# Fitting a nanobody to the strands of a sporulation protein

This site on a sporulation protein from a Saprospiraceae bacterium poses a mixed chemical problem. Its strands place greasy side chains beside acidic ones, so a binder must cover nonpolar surface without stranding charges or backbone groups away from water. All structures and outcomes here were computed, not measured.

Target sequence: MFKKIKNILGIEGVKVKLDLPEEVQTKDGIIKGKLVFSSQTEQRVTEMSIKLIEKYRRGRNDSKLINEYLLGSIIVDMDLTIPENGEKTVEFELPFNKMLSEMDQLESKNFLAKALVKMAKKLKNVQSEYKVEASVVVQGTRLHPMDSQAIDLKQ

Starting nanobody: QVQLVESGGGLVQAGGSLRLSCAASGRTFTIFVMGWFRQAPGKEREFVAAISFIVDITYYADSVKGRFTISRDNAKNTVYLQMNSLKPEDTAVYYCAARFGASRNPRDPKTYDYWGQGTQVTVSS

Predicted complex (target, then binder):
């Protein structure tokens, strides 16, 4: 009964929280951030995965298309002990490549294409959103604690 | 392309110390992990230590834990291996290695993309 109550309340699980800047310059090519681990019981983290994902929408209303692109990823083997009722913070650097869309690349190479790309973007209603996802592996558990946080990539 | 140059090897008495250096040049901003491996005559190349540049985590083989320390100097793109309490069993050619990509399996030499030429460490009894 005691263990069932703890499991229902999630007392034995590791929680993770991303701490990222709200915006990052695309020129930097790296997102520097922190992952904060906490737990009510002593736990051991054996892997951390961090990804930068672009959600790319195009189309209008009912015909909208959504694509996801992986811009960067790190996977790190580790041996991190989270103390009972304690907290650990891991600083990380996430390298990424932001590729221009085909239309953005065309616009940057050729001034004649600039007007056409503006028109095509307006007609297609293209937009991008960016987020960082973190996932970890905890020894002795089947669930992978995770968190995500949106960020702005600025030119 | 990345080039790796080791230095600091030599002859030392048992119980002594050496510090190895590995200087990286070229497109070094793409390096995620640097490590040290060693190979004694007639034996397989074995893992010694590694350091992740993206998380600042170090990894050690059990046989060197507590005696060897890996560190880095990002300003010079250089990794060091401080070897203390040396034993005759530590005698080998020591190789620096570097890789792109994740810090997964830093102990597996097959995951490394670049290798140095090696530096001899000889520990006399």

Each variant was built on the best design so far and compared with it. Only improvements were carried forward.

## CDR contacts along the strands

The first variant combined p.Phe32Leu in CDR1 with p.Val55Glu in CDR2. Phe32 had rested on target Pro95, and Val55 on target Met48 and Val76. In a word, the prediction was worse, and by far. No reliable pose emerged. Placing a charge against nonpolar residues was plausibly costly, though neither mutation was tested alone.

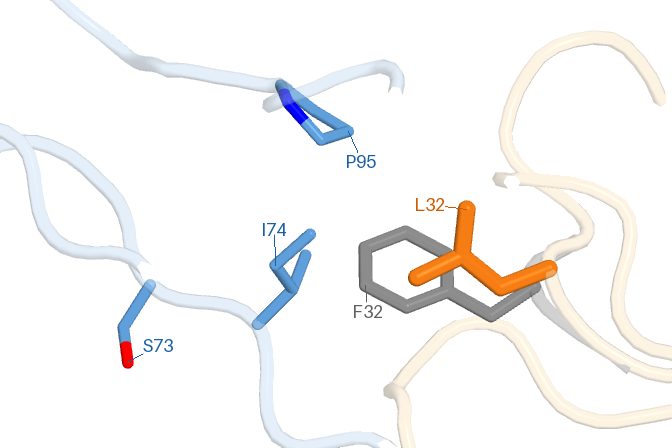
The p.Phe32Leu variant overlaid on the earlier pose, with the old side chain gray, the new orange, and target Ser73, Ile74 and Pro95 blue. Throughout, dashed lines are the polar contacts of just the one model drawn; only those that persist from model to model count as bonds in the text.

In CDR3, p.Gly101Tyr changed a residue without a steady partner, and p.Ala102Thr one touching target Ile75. Carrying both, the binder was predicted to attach about as firmly. Thr102 met target Ile74 and Ile75 and hydrogen-bonded to the latter's backbone, while Tyr101 found no lasting contact. The new bond may merely have repaid the cost of displacing water.

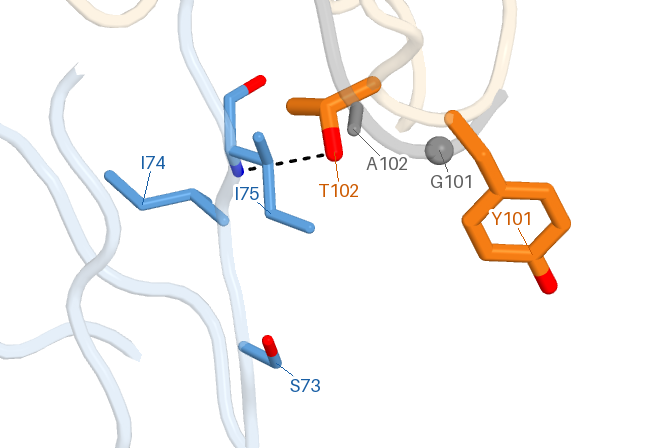
Mutations p.Ala102Thr and p.Gly101Tyr with target Ser73, Ile74 and Ile75.

Next, p.Phe32Trp enlarged the ring on target Pro95, while p.Tyr59Ile replaced a CDR2 residue that lay against target Asp77 and hydrogen-bonded to its backbone. Predicted affinity sank below the best design so far. The pose was uncertain, leaving crowding and the missing hydroxyl as possible causes.

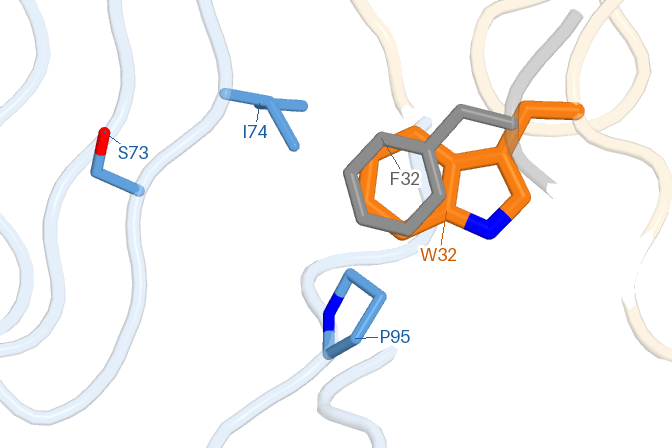
Mutation p.Phe32Trp with target Ser73, Ile74 and Pro95.

Within CDR2, p.Ser52Glu accompanied p.Ile54Phe. Ser52 had lacked a steady contact, while Ile54 touched target Ile74 and shared a backbone-to-backbone hydrogen bond with target Glu93. Modelled against the target, this variant gained affinity and became the best design so far. Glu52 reached target Val76, and Phe54 kept the old interactions while spreading over target Glu93 and Pro95. Broader coverage probably helped, but either mutation could have been responsible.

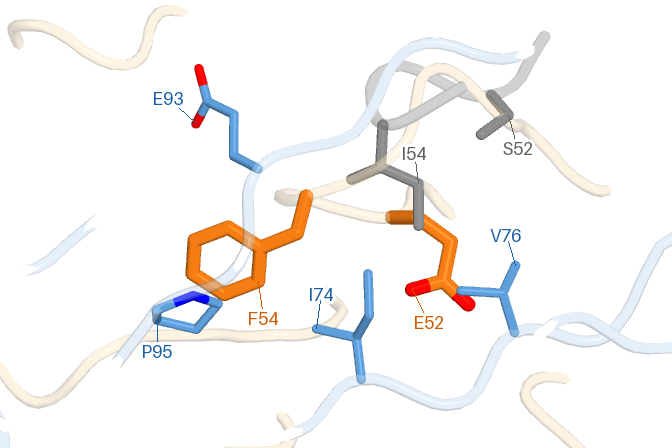
Mutations p.Ile54Phe and p.Ser52Glu with target Ile74, Val76, Glu93 and Pro95.

The neighbouring p.Phe53Asn replaced a ring that only grazed target Glu93. The computed verdict was far worse, with no dependable pose. So slight a contact cannot explain this; perhaps Phe53 supported the shape of CDR2.

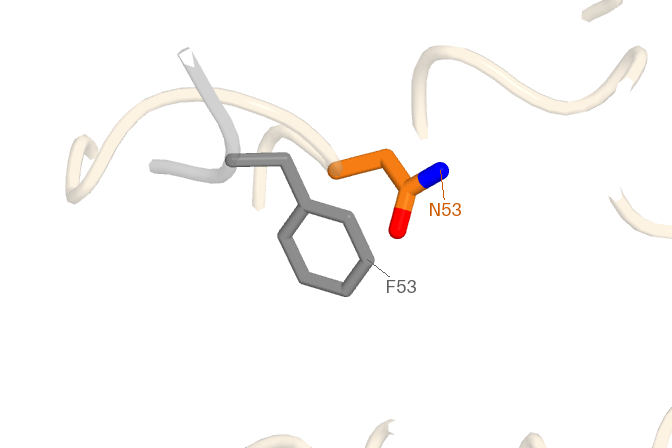
Mutation p.Phe53Asn, with no target residue near enough to draw.

## Around target Ile74 and Pro95

Mutation p.Ala102Pro altered the CDR3 alanine, which by then sat against target Ile74. With proline, the binder was expected to hold more firmly, and the mutation was kept. Pro102 touched target Ser73 and Ile74, and binder Ile57 gained contact with target Val76. Proline's ring may have added packing surface while stiffening the loop.

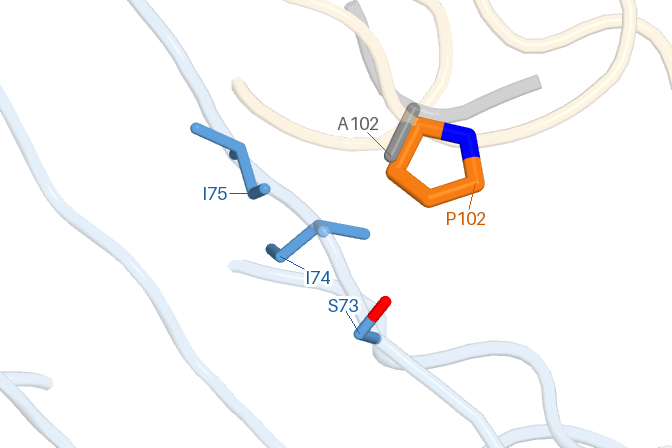
Mutation p.Ala102Pro with target Ser73, Ile74 and Ile75.

In CDR1, p.Phe32Tyr came with p.Val33Ala. Phe32 by then covered target Ile74 and Pro95, whereas Val33 had no regular partner. Predicted affinity rose above the best design so far, and both mutations were retained. Their contacts were unchanged, but binder Val55 reached target Phe92, suggesting that one or both had subtly resettled the loops.

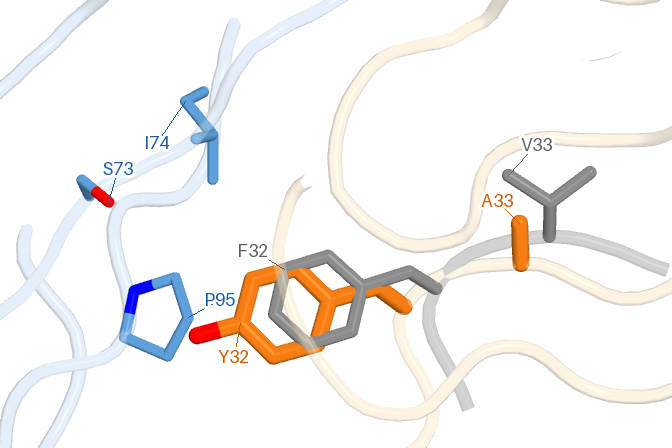
Mutations p.Phe32Tyr and p.Val33Ala with target Ser73, Ile74 and Pro95.

Mutations p.Phe54His and p.Tyr59Ala changed the ring over target Ile74, Glu93 and Pro95 and the ring at target Asp77. The calculation returned a large loss in affinity and no trustworthy pose. A more polar ring at 54 and a truncated side chain at 59 could each have undermined packing.

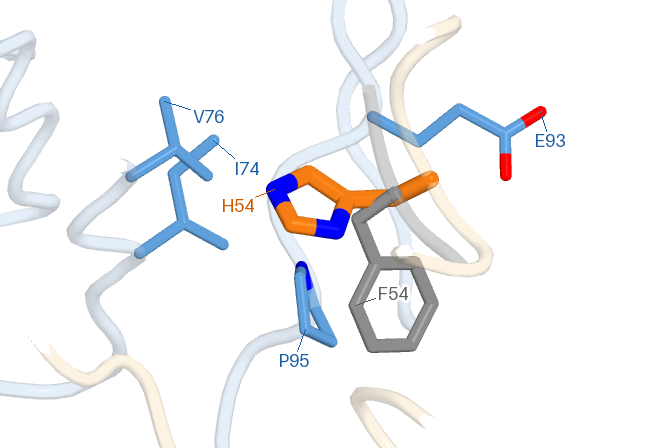
The p.Phe54His variant overlaid on the earlier pose, with target Ile74, Val76, Glu93 and Pro95.

On its own, p.Phe54Leu replaced that same ring over target Ile74, Glu93 and Pro95. In short, the prediction was much worse. Leu54 kept the backbone bond but lost target Ile74, and binder Tyr32 lost both its partners. The flat phenyl ring apparently supported its neighbours' packing as well as its own.

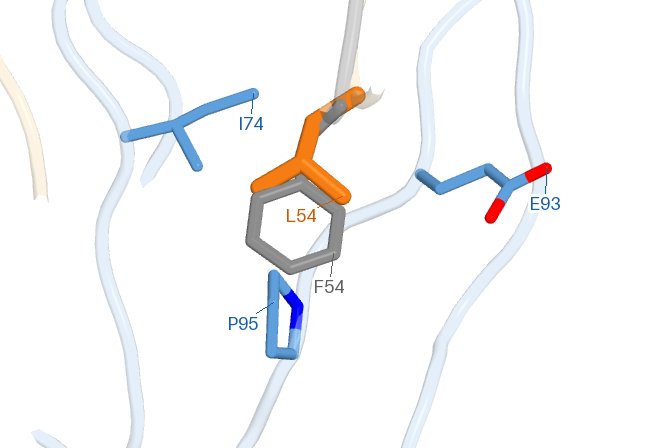
Mutation p.Phe54Leu with target Ile74, Glu93 and Pro95.

## The flanks of CDR1 and CDR3

Mutations p.Phe29Tyr and p.Phe100Asn changed residues with no steady hold on the target. Carrying them, the binder was predicted to attach with similar firmness. Neither new residue engaged the target, which probably explains the tolerance, although binder Val55 lost target Phe92.

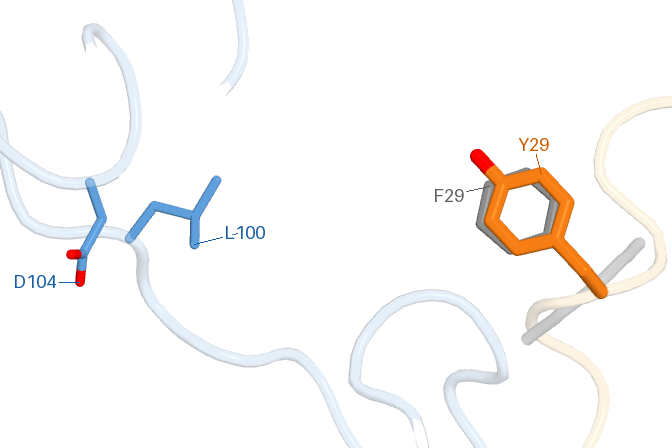
Mutation p.Phe29Tyr with target Leu100 and Asp104.

Then p.Phe29Leu removed the same unengaged CDR1 ring. Computed affinity stayed roughly level with the best design so far. Binder Pro102 lost a contact with target Ile75, but Leu29 also lacked a partner, so this position seemed to matter little.

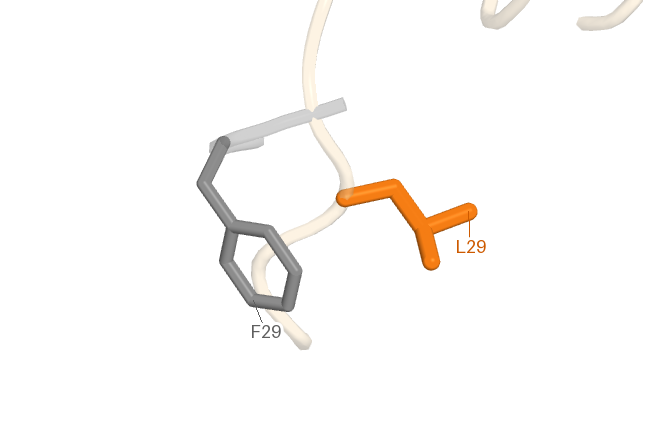
Mutation p.Phe29Leu, with the old binder overlaid on the new pose and no target residue within drawing range.

## The target strand from Ser73 to Met78

In CDR2, p.Ile57Val shortened a side chain lying on target Val76 and Met78. Assessed against the target, it showed little change in predicted affinity. Val57 kept only target Val76, and losses elsewhere included binder Asn105's backbone hydrogen bond to target Asp77. These contacts were apparently dispensable here.

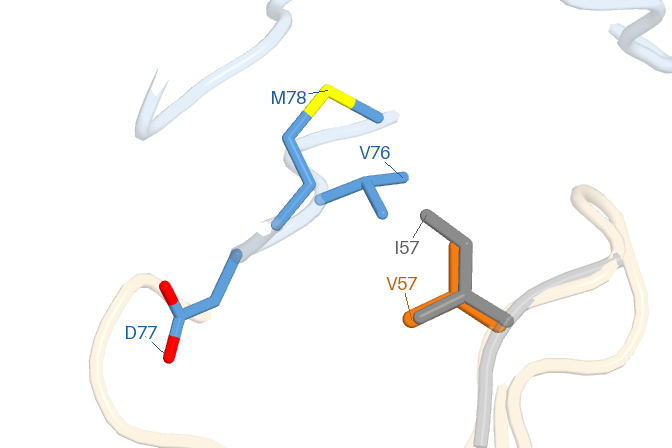
Mutation p.Ile57Val with target Val76, Asp77 and Met78.

Mutation p.Asp56Tyr changed a CDR2 residue that brushed target Glu91, and p.Pro106His a CDR3 residue resting on target Asp77. Summed up, the pair's prediction was far worse. Tyr56 had no stable contact, and His106 hydrogen-bonded to target Asp77 while binder Asn105's bond disappeared. Those contacts hardly explain so large a drop; altered loop shape might.

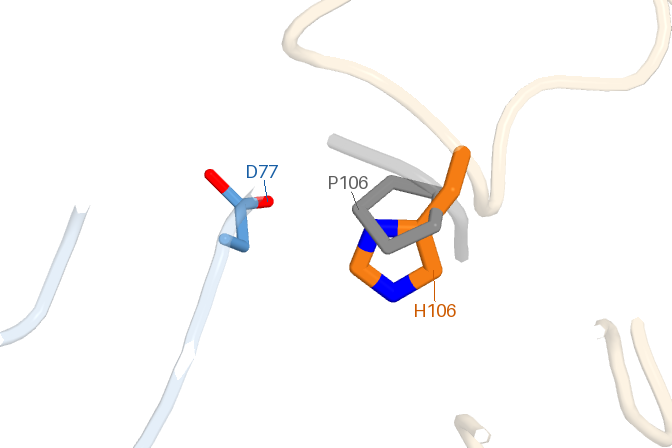
Mutation p.Pro106His with target Asp77.

Next, p.Glu52Asp shortened the residue on target Val76, while p.Pro102Ser replaced the ring spanning target Ser73, Ile74 and Ile75. This binder was expected to attach far less firmly and could not be placed with confidence. Shorter reach, a looser CDR3 or both may have been responsible.

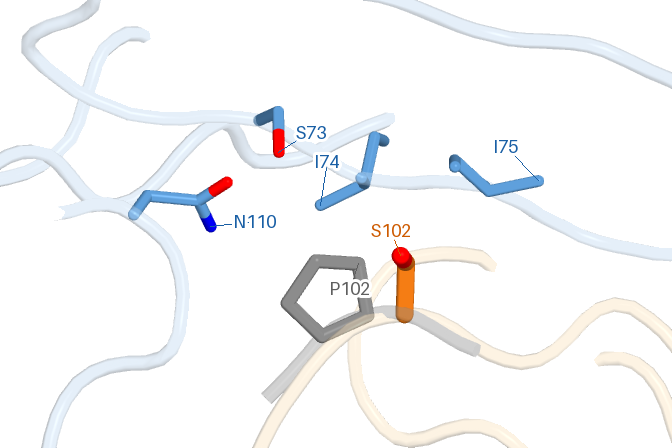
The p.Pro102Ser variant overlaid on the earlier pose, with target Ser73, Ile74, Ile75 and Asn110.

Mutations p.Phe54Trp and p.Tyr59Arg revisited the rings at the target's Ile74, Glu93 and Pro95 patch and at its Asp77. Predicted affinity fell far below the best design so far, with no convincing pose. Tryptophan may have been too bulky, or arginine a poor substitute for tyrosine despite the nearby acid.

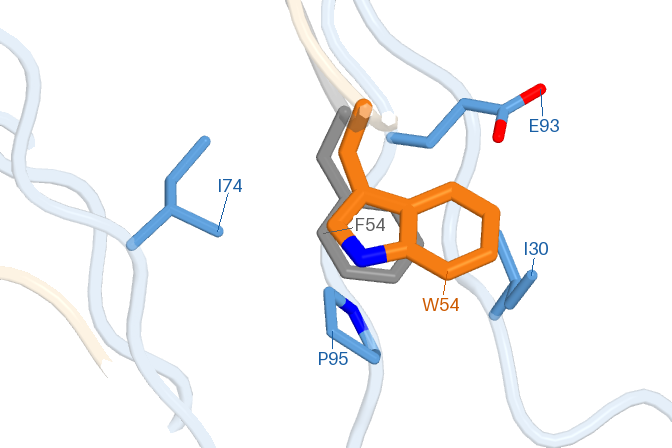
The p.Phe54Trp variant overlaid on the earlier pose, with target Ile30, Ile74, Glu93 and Pro95.

Alone, p.Pro106Arg replaced the proline against target Asp77. The modelled result was a loss in affinity. Yet Arg106 formed a salt bridge with target Asp77, touched target Val76 and hydrogen-bonded to the backbone of target Ile75. As with histidine, binder Asn105's bond vanished, hinting that proline's control of loop shape outweighed added polar contacts.

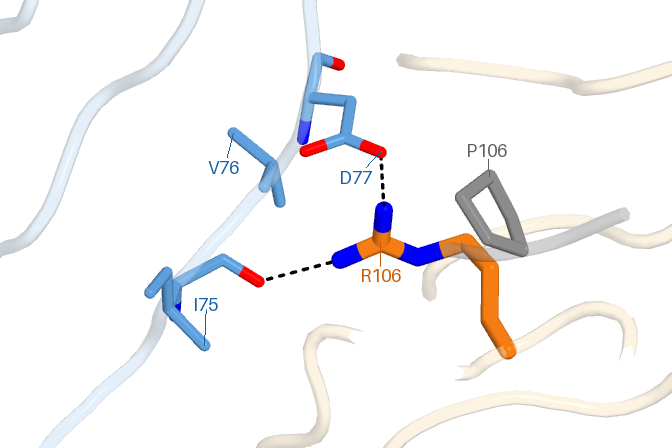
Mutation p.Pro106Arg with target Ile75, Val76 and Asp77.

## Aromatic positions in CDR1 and CDR3

Mutation p.Tyr32Met removed the ring on target Ile74 and Pro95, while p.Asp56Tyr again replaced the residue skimming target Glu91. Put briefly, the prediction was much worse. Met32 only grazed target Ser73 and Pro95, and Tyr56 scarcely met target Glu91. Lost ring packing was a plausible cause, but both variants containing Tyr56 fared badly.

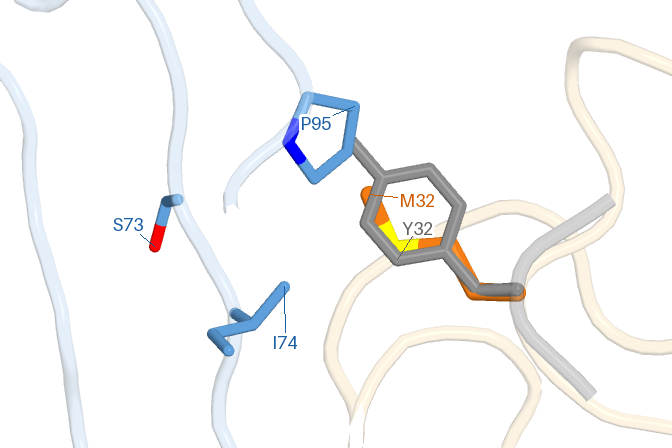
Mutation p.Tyr32Met with target Ser73, Ile74 and Pro95.

In CDR3, p.Phe100Ile exchanged a ring that had no persistent target contact. Carrying it, the binder was predicted to hold about equally well. Ile100 likewise stayed unengaged, probably explaining the tolerance, and a new hydrogen bond from binder Tyr32 to the backbone of target Ser73 brought no evident benefit.

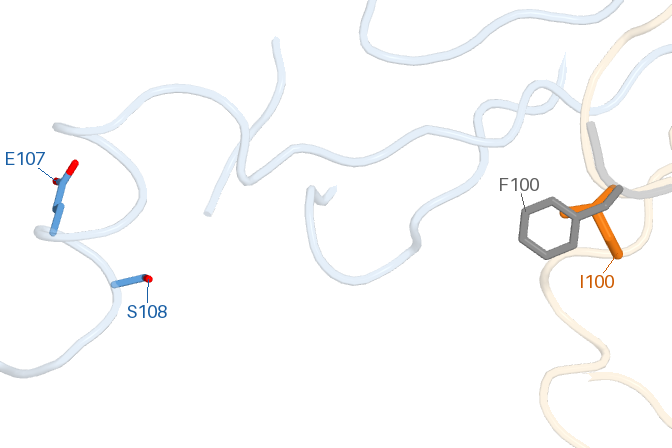
Mutation p.Phe100Ile with target Glu107 and Ser108.

## The whole interface

The best design overall carried p.Phe32Tyr, p.Val33Ala, p.Ser52Glu, p.Ile54Phe and p.Ala102Pro. It was predicted to bind far better than the starting nanobody, with a confidently modelled interface.

Final sequence: QVQLVESGGGLVQAGGSLRLSCAASGRTFTIYAMGWFRQAPGKEREFVAAIEFFVDITYYADSVKGRFTISRDNAKNTVYLQMNSLKPEDTAVYYCAARFGPSRNPRDPKTYDYWGQGTQVTVSS

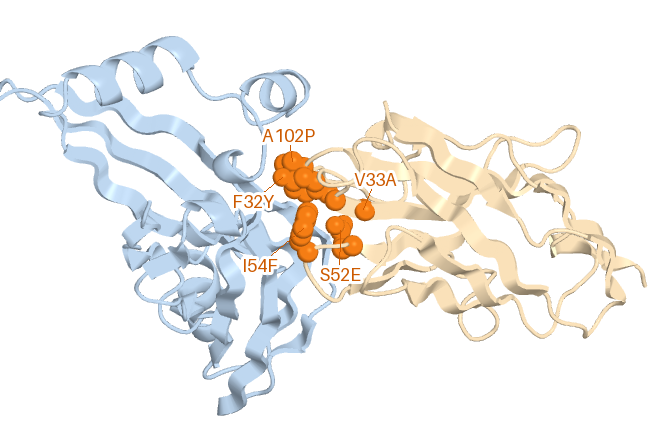
The final complex, with the target pale blue, the binder pale orange and side chains differing from the start as orange spheres.

The predictions favored rings over the target's Ile74 and Pro95 region: binder Phe54 and Pro102, each supported by a single mutation, and less certainly Tyr32. Nonpolar binder residues 55 and 57, together with Glu52, covered target Val76, and either isoleucine or valine served at 57. Polar contacts surrounded this core, with the backbone of binder Phe54 bonded to target Glu93, binder Tyr59 and Asn105 to target Asp77, and binder Arg104 paired with target Glu47.

Binder positions 29 and 100 tolerated the changes tried. The predictions argued against losing Phe53, shrinking Phe54 to leucine or trading Pro106 for a salt bridge. Paired mutations also cast doubt on a charge at 55, tyrosine at 56 and replacing Tyr59. Overall, they favored close ring packing, probably aided by well-shaped loops, over extra polar bonds.